User: The target is a C39 family peptidase from Brevibacillus.

Target sequence: MKGFEQETSYWCGPATVKQVLHYINGSSKSQKSYAKELGTTTDGTDFSLIDDVLNDNQSKNKYVYTTHDSDQKYKFLDKIEYGIEHDYPVVLDLSIKPEYMPLYKKAVKGHILNASGYDWRDWELRLTDPFDQGGRGVTLGNTWHPADGVWKQIKIILEVQSFGNRHPWGLLASRM

Starting nanobody, numbered sequentially: EVQLVESGGGLVQAGGSLRLSCVASGILSPNGLMAWYRQPPGNERDWVATIYNGKTYYADSVKGRFTVSRDNAKNTLYLQMNSLEPEDTATYYCWDLYLDIWGQGTLVTVSS

Structure prediction before any mutation:
């Protein structure tokens, strides 16, 4: 998946919106344009506004918010798989901790990024992260993480509304 | 039910070495994330080292002195501790992310 590095330290929301819409539409506006639509400030992006911006800038499917109870891990993973297989990246709000995602050296509170791949043989998710932590080039773009680590850190996701009619897939791995 | 059991703790002089083992009683993910933590007396648990998908990660306080490894054939996680210091005194726990289970811990005491 084509990634876009966030242009400021508080633009993970605008950059993630750009990544998702660029994938869906084949083109996208600037991050500055999405920051304006999202009302992004130096405090970051209100995650509750991202669905409106996504749904205003594409009409092929509808993004909706979902949370999960502690016993719904496999439901969460199914939604990630569905989004990847149908070309609608799931958007994540994570509280990143190095103990669950060891590519990060420091915690990242309230981070916005999208899922872009899965591998059930290795039990991993691929994320597309607009953030280059510490300028190391390690966290930026398409990176693989423990599926259980991502699950432990999610707060809210944006998924497509059509998930409820998902058919079984035979694929063990896929990426955008 | 899978259990984790740590062993190899004890009393050691400063500058000495110990090797901790964590044996699993059942099936673990061979590439899954496992970690060592330690709890100094009267303090919170601190992260020490992680192994995930053949890669190792260390807290700054132990980097270059401690080595985490695993033997999947024996269902065992290891922590080799060299150049031990009095501040390494703690109960050491192993942890498996996938099952979210902890061992009971093994006490390491480093005397000056």
């Amino acid at each position: 998946m084509k990634g876009f590095e966030q242009e400021t330290s508080y633009w993970c929301g605008p950059a993630t919106v750009k990544q998702v819409l660029h994938y869906i539409n084949g083109s996208s506006k600037s991050q500055k344009s999405y920051a304006k639509e999202l009302g992004t400030t130096t405090d970051g992006t209100d995650f509750s506004l991202i669905d409106d911006v996504l749904n205003d800038n594409q009409s092929k499917n509808k993004y909706v918010y979902t949370t999960h109870d502690s016993d719904q891990k496999y439901k969460f993973l199914d939604k990630i798989e569905y989004g990847i297989e149908h070309d609608y990246p799931v958007v994540l709000d994570l509280s990143i901790k190095p103990e669950y995602m060891p590519l990060y050296k420091k915690a990242v509170k309230g981070h916005i990024l999208n899922a872009s791949g899965y591998d059930w043989r290795d039990w991993e998710l691929r994320l597309t992260d607009p953030f280059d932590q510490g300028g190391r080039g390690v966290t930026l773009g398409n990176t693989w993480h423990p599926a259980d680590g991502v699950w432990k850190q999610i707060k809210i996701i944006l998924e497509v509304q059509s998930f409820g009619n998902r058919h079984p897939w035979g694929l063990l791995a896929s990426r955008m | 039910e899978v259990q984790l059991v740590e062993s190899g703790g004890g009393l050691v002089q400063a500058g000495g070495s110990l090797r901790l083992s964590c044996v699993a009683s059942g099936i673990l993910s061979p590439n899954g994330l496992m970690a060592w933590y330690r709890q100094p007396p009267g303090n919170e648990r601190d992260w020490v080292a992680t192994i995930y998908n053949g890669k190792t990660y260390y807290a700054d306080s132990v980097k270059g002195r401690f080595t985490v490894s695993r033997d999947n054939a024996k269902n065992t996680l290891y922590l080799q501790m060299n150049s031990l210091e009095p501040e390494d005194t703690a109960t050491y726990y192993c942890w498996d992310l996938y099952l979210d289970i902890w061992g009971q811990g093994t006490l390491v005491t480093v005397s000056s």

Expert: All structures and binding effects here are predictions from evaluating modelled interfaces, not measurements.

User: What does D100Q, in the binder's CDR3, do in the first round?

Expert: It is predicted to bind far worse. The binder's D100 forms a salt bridge with K152 on a target helix, whereas the glutamine variant has no reliable pose. Glutamine is longer and neutral, so losing the charge pair may be part of the cost.

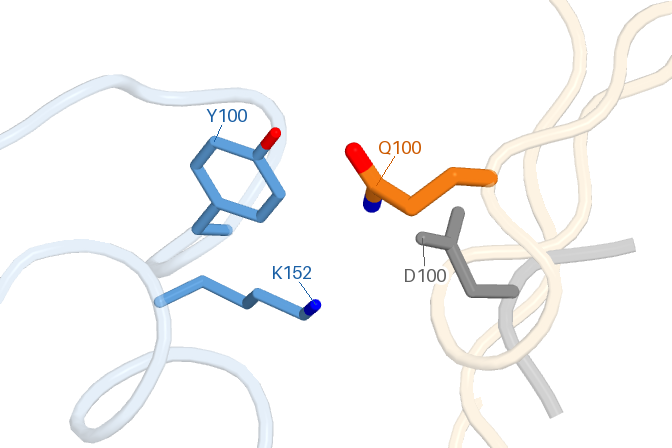
D100Q near target Y100 and K152, with the old side chain gray, the new one orange and target residues blue. The close-ups each come from a single predicted structure, whose polar contacts are dashed; the discussion ignores those that don't recur across predictions.

User: What about L33V in CDR1 with Y52H in CDR2?

Expert: The modelled interaction gets much weaker. In the incumbent, still the starting design, L33 rests on target P102, while Y52 lies against target P146 and hydrogen-bonds to E124. The smaller replacements may fall short of these partners, but no trustworthy pose emerges and their effects cannot be separated.

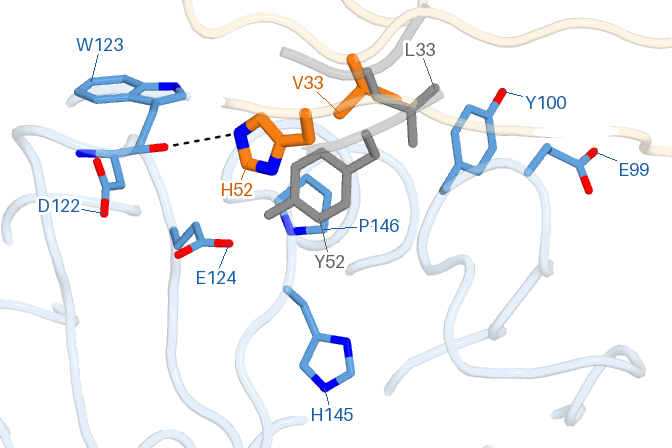
L33V and Y52H with target E99, Y100, E124 and P146.

User: And D100E?

Expert: This mutation is predicted to weaken binding sharply. Glutamate keeps the charge that pairs with target K152, yet the model cannot place the binder with confidence. Side-chain length may matter as well as charge.

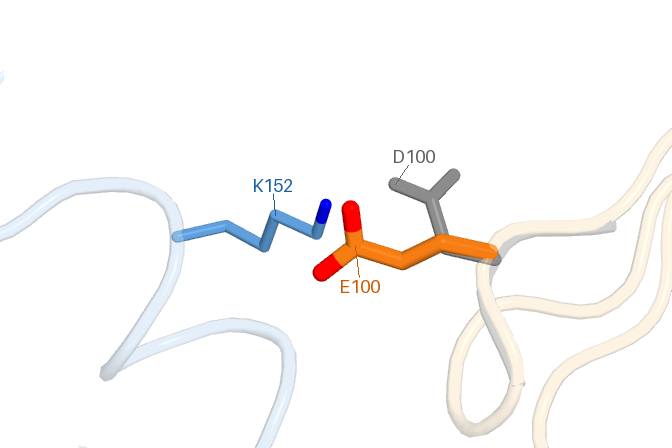
D100E beside target K152, overlaid on the earlier design's pose.

User: How does L97E in CDR3 fare?

Expert: The variant is far less likely to bind, by the model, and its position is uncertain. L97 nestles against target Y100, D148 and K152. Glutamate might pair with the lysine, but it probably sacrifices nonpolar packing and brings negative charge close to D148.

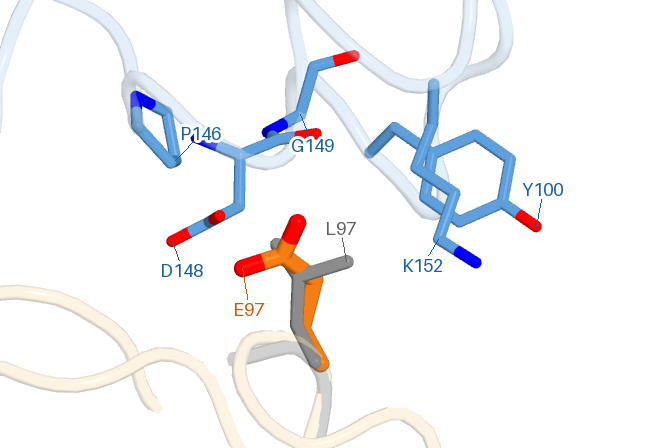
L97E on the earlier pose, among target Y100, P146, D148 and K152.

User: What happens with L33T?

Expert: It is predicted to bind much worse, with no dependable pose. Leucine offers a nonpolar surface to the ring of target P102, which the shorter, more polar threonine probably covers poorly.

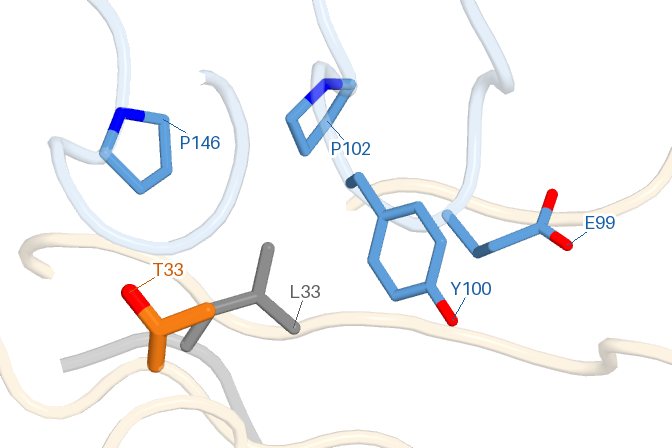
L33T with target E99, Y100, P102 and P146.

User: Suppose N53R in CDR2 is combined with L97K.

Expert: The modelled interaction becomes far weaker, and no convincing complex forms. N53 only grazes target E124, while L97 has closer partners. Lysine at 97 could be repelled by target K152, though the arginine may share the blame. With both polar and nonpolar partners there, leucine's neutrality may be useful.

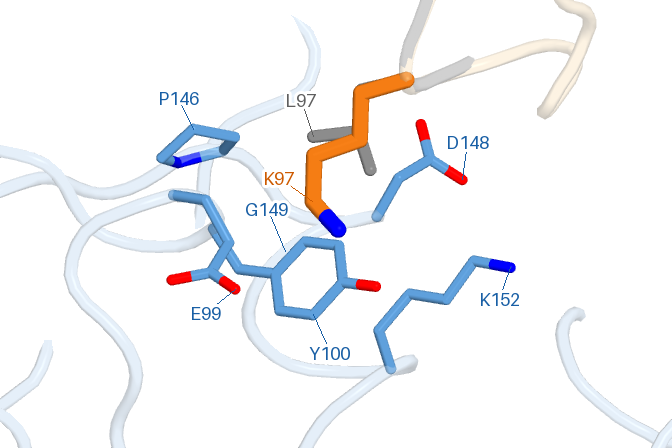
L97K overlaid on the earlier pose, near target Y100, D148 and K152.

User: And L33R alone?

Expert: By the model, binding is much less likely. Leucine's contact with target P102 gives way to an unresolved pose. A long, charged side chain seems as poorly suited to this proline as the short, polar threonine.

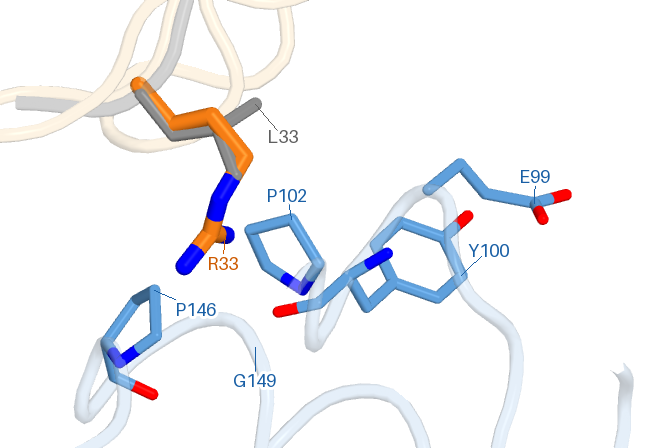
L33R placed on the earlier pose, with target E99, Y100, P102 and P146.

User: What do S29Y in CDR1 and N53H do together?

Expert: They are predicted to strengthen binding, and both carry forward in a new incumbent. S29 has no consistent partner, but Y29 reaches target R121, D122 and W123 and hydrogen-bonds to the backbone of W120, R121 and W123. Where N53 merely brushes target E124, H53 hydrogen-bonds to it and packs against both it and D122. The larger rings appear to use surface that was left uncovered, although neither can be credited alone.

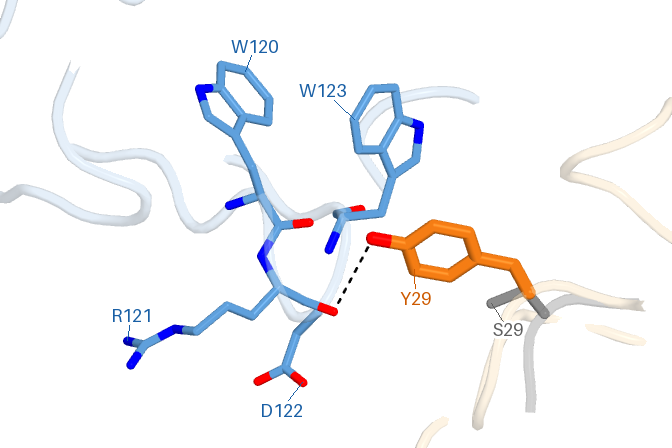
S29Y beside target W120, R121, D122 and W123.

User: From there, what about Y29F with Y52G?

Expert: The pair is predicted to bind far worse than the new incumbent, without a credible pose. Phenylalanine lacks the hydroxyl that Y29 can offer the target backbone. Glycine removes the whole side chain with which Y52 meets target E124 and P146. Either loss could matter.

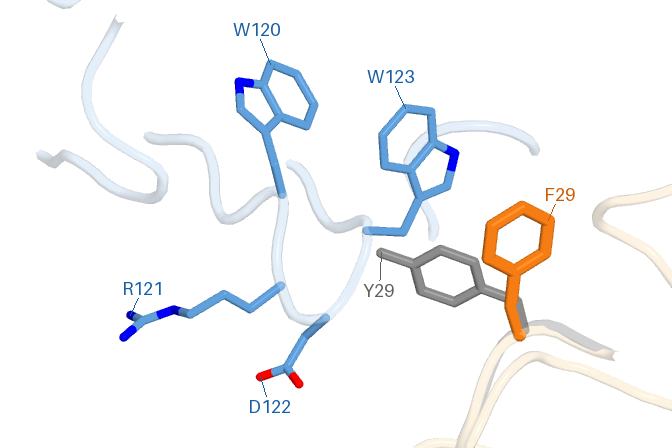
Y29F on the earlier pose, next to target W120, R121, D122 and W123.

User: How does Y98H in CDR3 turn out?

Expert: The modelled interaction gets much stronger, so H98 joins Y29 and H53 in the incumbent. Just before this mutation, Y98 packs only against target W123. Histidine keeps that contact while also touching and hydrogen-bonding to target D148. Its compact ring seems to suit a spot bordered by an aromatic and an acidic residue, and as the sole mutation it earns the credit.

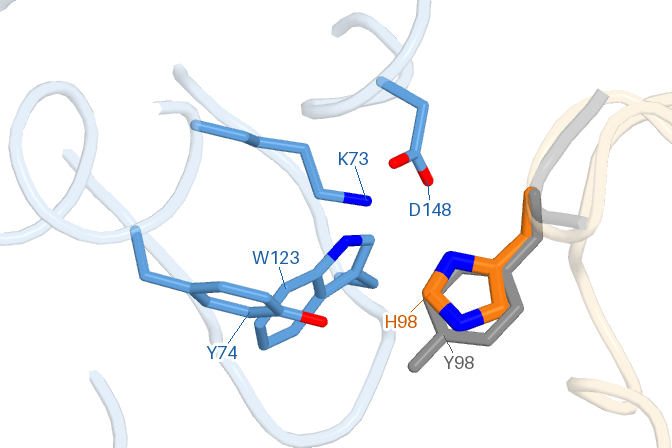
Y98H with target K73, Y74, W123 and D148.

User: What if CDR1 takes N31F and L33R?

Expert: That is predicted to weaken binding greatly, leaving the placement unsettled. N31 hardly reaches target D122, while L33 now lies against both P102 and P146 of the target. Arginine's earlier result makes it a plausible cause, so little can be said about F31.

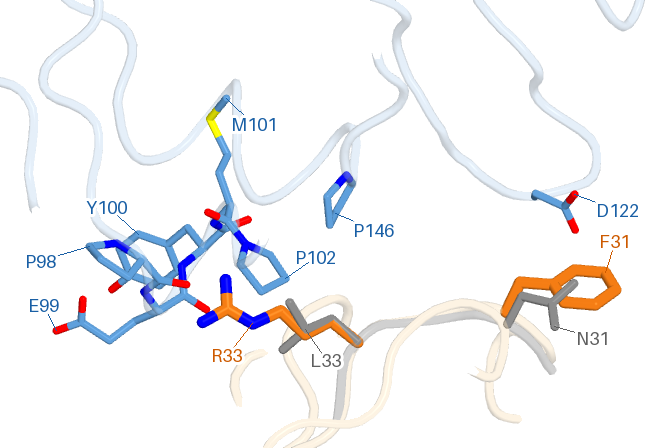
N31F and L33R laid onto the earlier pose, near target P102, D122 and P146.

User: And Y29T with L97M?

Expert: This variant is predicted to bind worse. In the current incumbent, Y29 simply packs against target W123, and threonine loses that contact. M97 retains leucine's target partners, Y100, P146, D148 and K152, and adds G149. Elsewhere, binder L33 loses target P146 and binder Y52 loses target H145. Methionine seems to fit, but the added contact apparently does not offset the losses, and neither mutation is isolated.

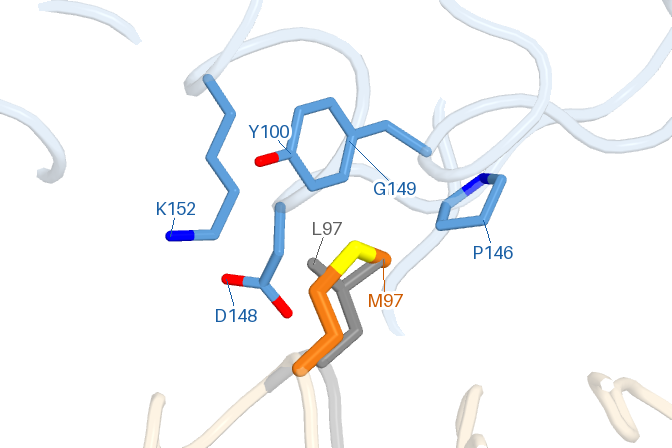
L97M among target Y100, P146, D148, G149 and K152.

User: What does Y57K in CDR2 do?

Expert: It makes binding far less likely, by the model. Like tyrosine, lysine packs against target P102, and it adds a hydrogen bond to that residue's backbone. Binder Y37 and W47 gain contacts with target E99, while target Y100 gains binder L33 as a partner and loses L97. These contacts do not readily explain so large a drop. Perhaps a flat ring suits proline better, or the rearrangement is costly.

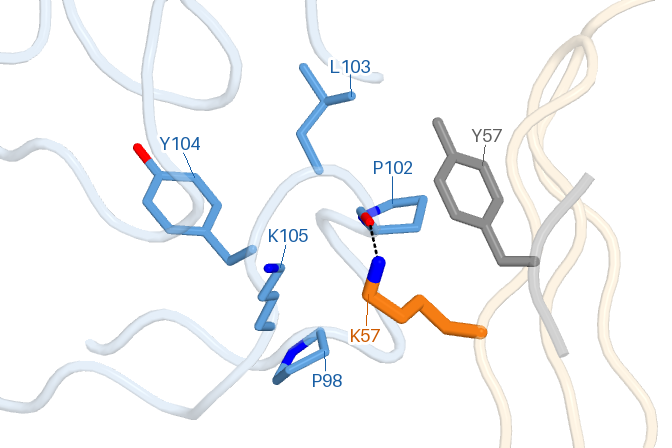
Y57K near target P102, L103, Y104 and K105.

User: How about L33F with L97Y?

Expert: The modelled interaction weakens drastically, and no reliable arrangement is found. L33 normally meets target P102 and P146, and L97 fits among target Y100, P146, D148 and K152. Rigid aromatic rings may crowd these neighbouring sites, though one alone could be responsible.

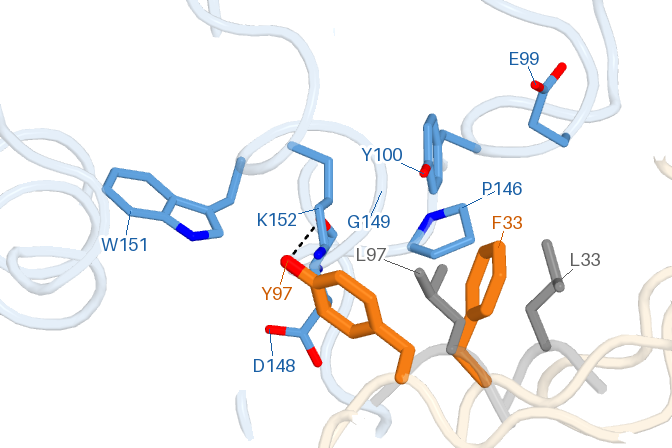
L33F and L97Y with target Y100, P146, D148 and K152.

User: And L33F with D100G?

Expert: This combination is predicted to bind much worse, again with an uncertain pose. Phenylalanine may fit the target prolines less well than leucine, and glycine cannot form the salt bridge to target K152. Since both changes come together, the cost of F33 remains unclear.

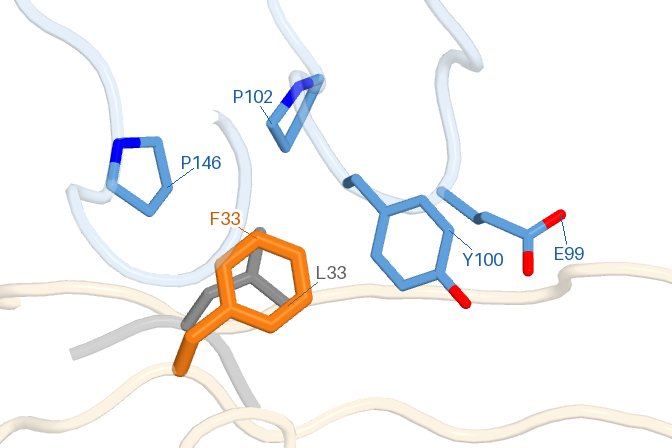
L33F beside target E99, Y100, P102 and P146.

User: What does D100E do on the current incumbent?

Expert: It is predicted to weaken binding, though less severely than on the starting design. Glutamate keeps both the packing and the salt bridge with target K152, but binder L97 loses its contact with that lysine. The extra methylene may shift K152, whereas aspartate lets it meet both binder residues.

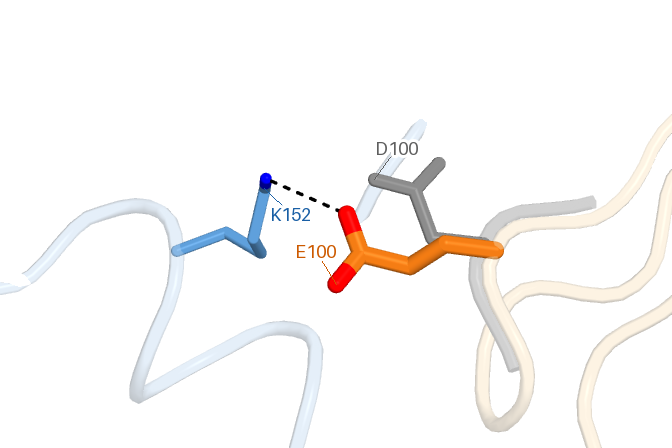
D100E next to target K152.

User: Which design comes out best overall?

Expert: The one carrying S29Y, N53H and Y98H. It is predicted to bind far better than the start, with a confidently modelled interface.

Its sequence: EVQLVESGGGLVQAGGSLRLSCVASGILYPNGLMAWYRQPPGNERDWVATIYHGKTYYADSVKGRFTVSRDNAKNTLYLQMNSLEPEDTATYYCWDLHLDIWGQGTLVTVSS

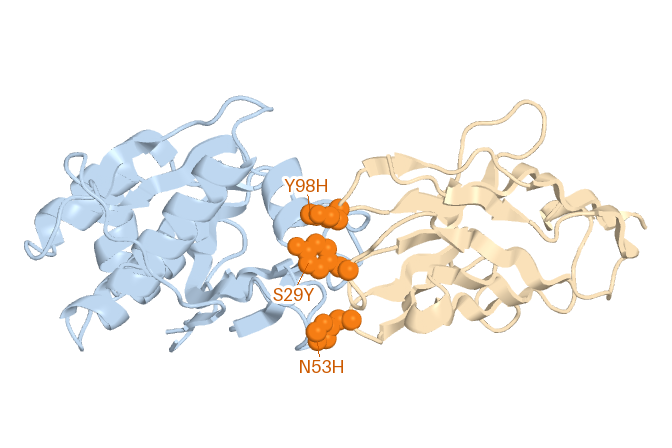
The final complex, with the target pale blue, the binder pale orange and side chains that differ from the start as orange spheres.

User: What does this target want from a binder?

Expert: The predictions favor moderately sized nonpolar side chains against the target's prolines and Y100. Binder L33 covers target P102 and P146, and binder L97 fits among target Y100, P146, D148 and K152. Rings complete this surface: binder Y57 on target P102, binder W95 on target Y100, and binder Y52 across target P102, H145 and P146, with a hydrogen bond to E124.

Polar partners appear to need the right reach. Histidine at binder position 98, the clearest single gain, hydrogen-bonds to target D148 beside W123, and aspartate at 100 is preferred to glutamate opposite target K152. Binder Y29 and H53, supported as a pair, end up against target W123 and D122 respectively, without their initial hydrogen bonds. Binder K63 sits near target K105, a possible repulsion that remains untested.

The predictions argue against threonine or arginine at binder position 33, charge at 97, lysine at 57, and lengthening or neutralizing the binder's D100. Aromatics at 33 and 97 and smaller residues at 52 also look unfavorable, but that evidence comes only from combined mutations.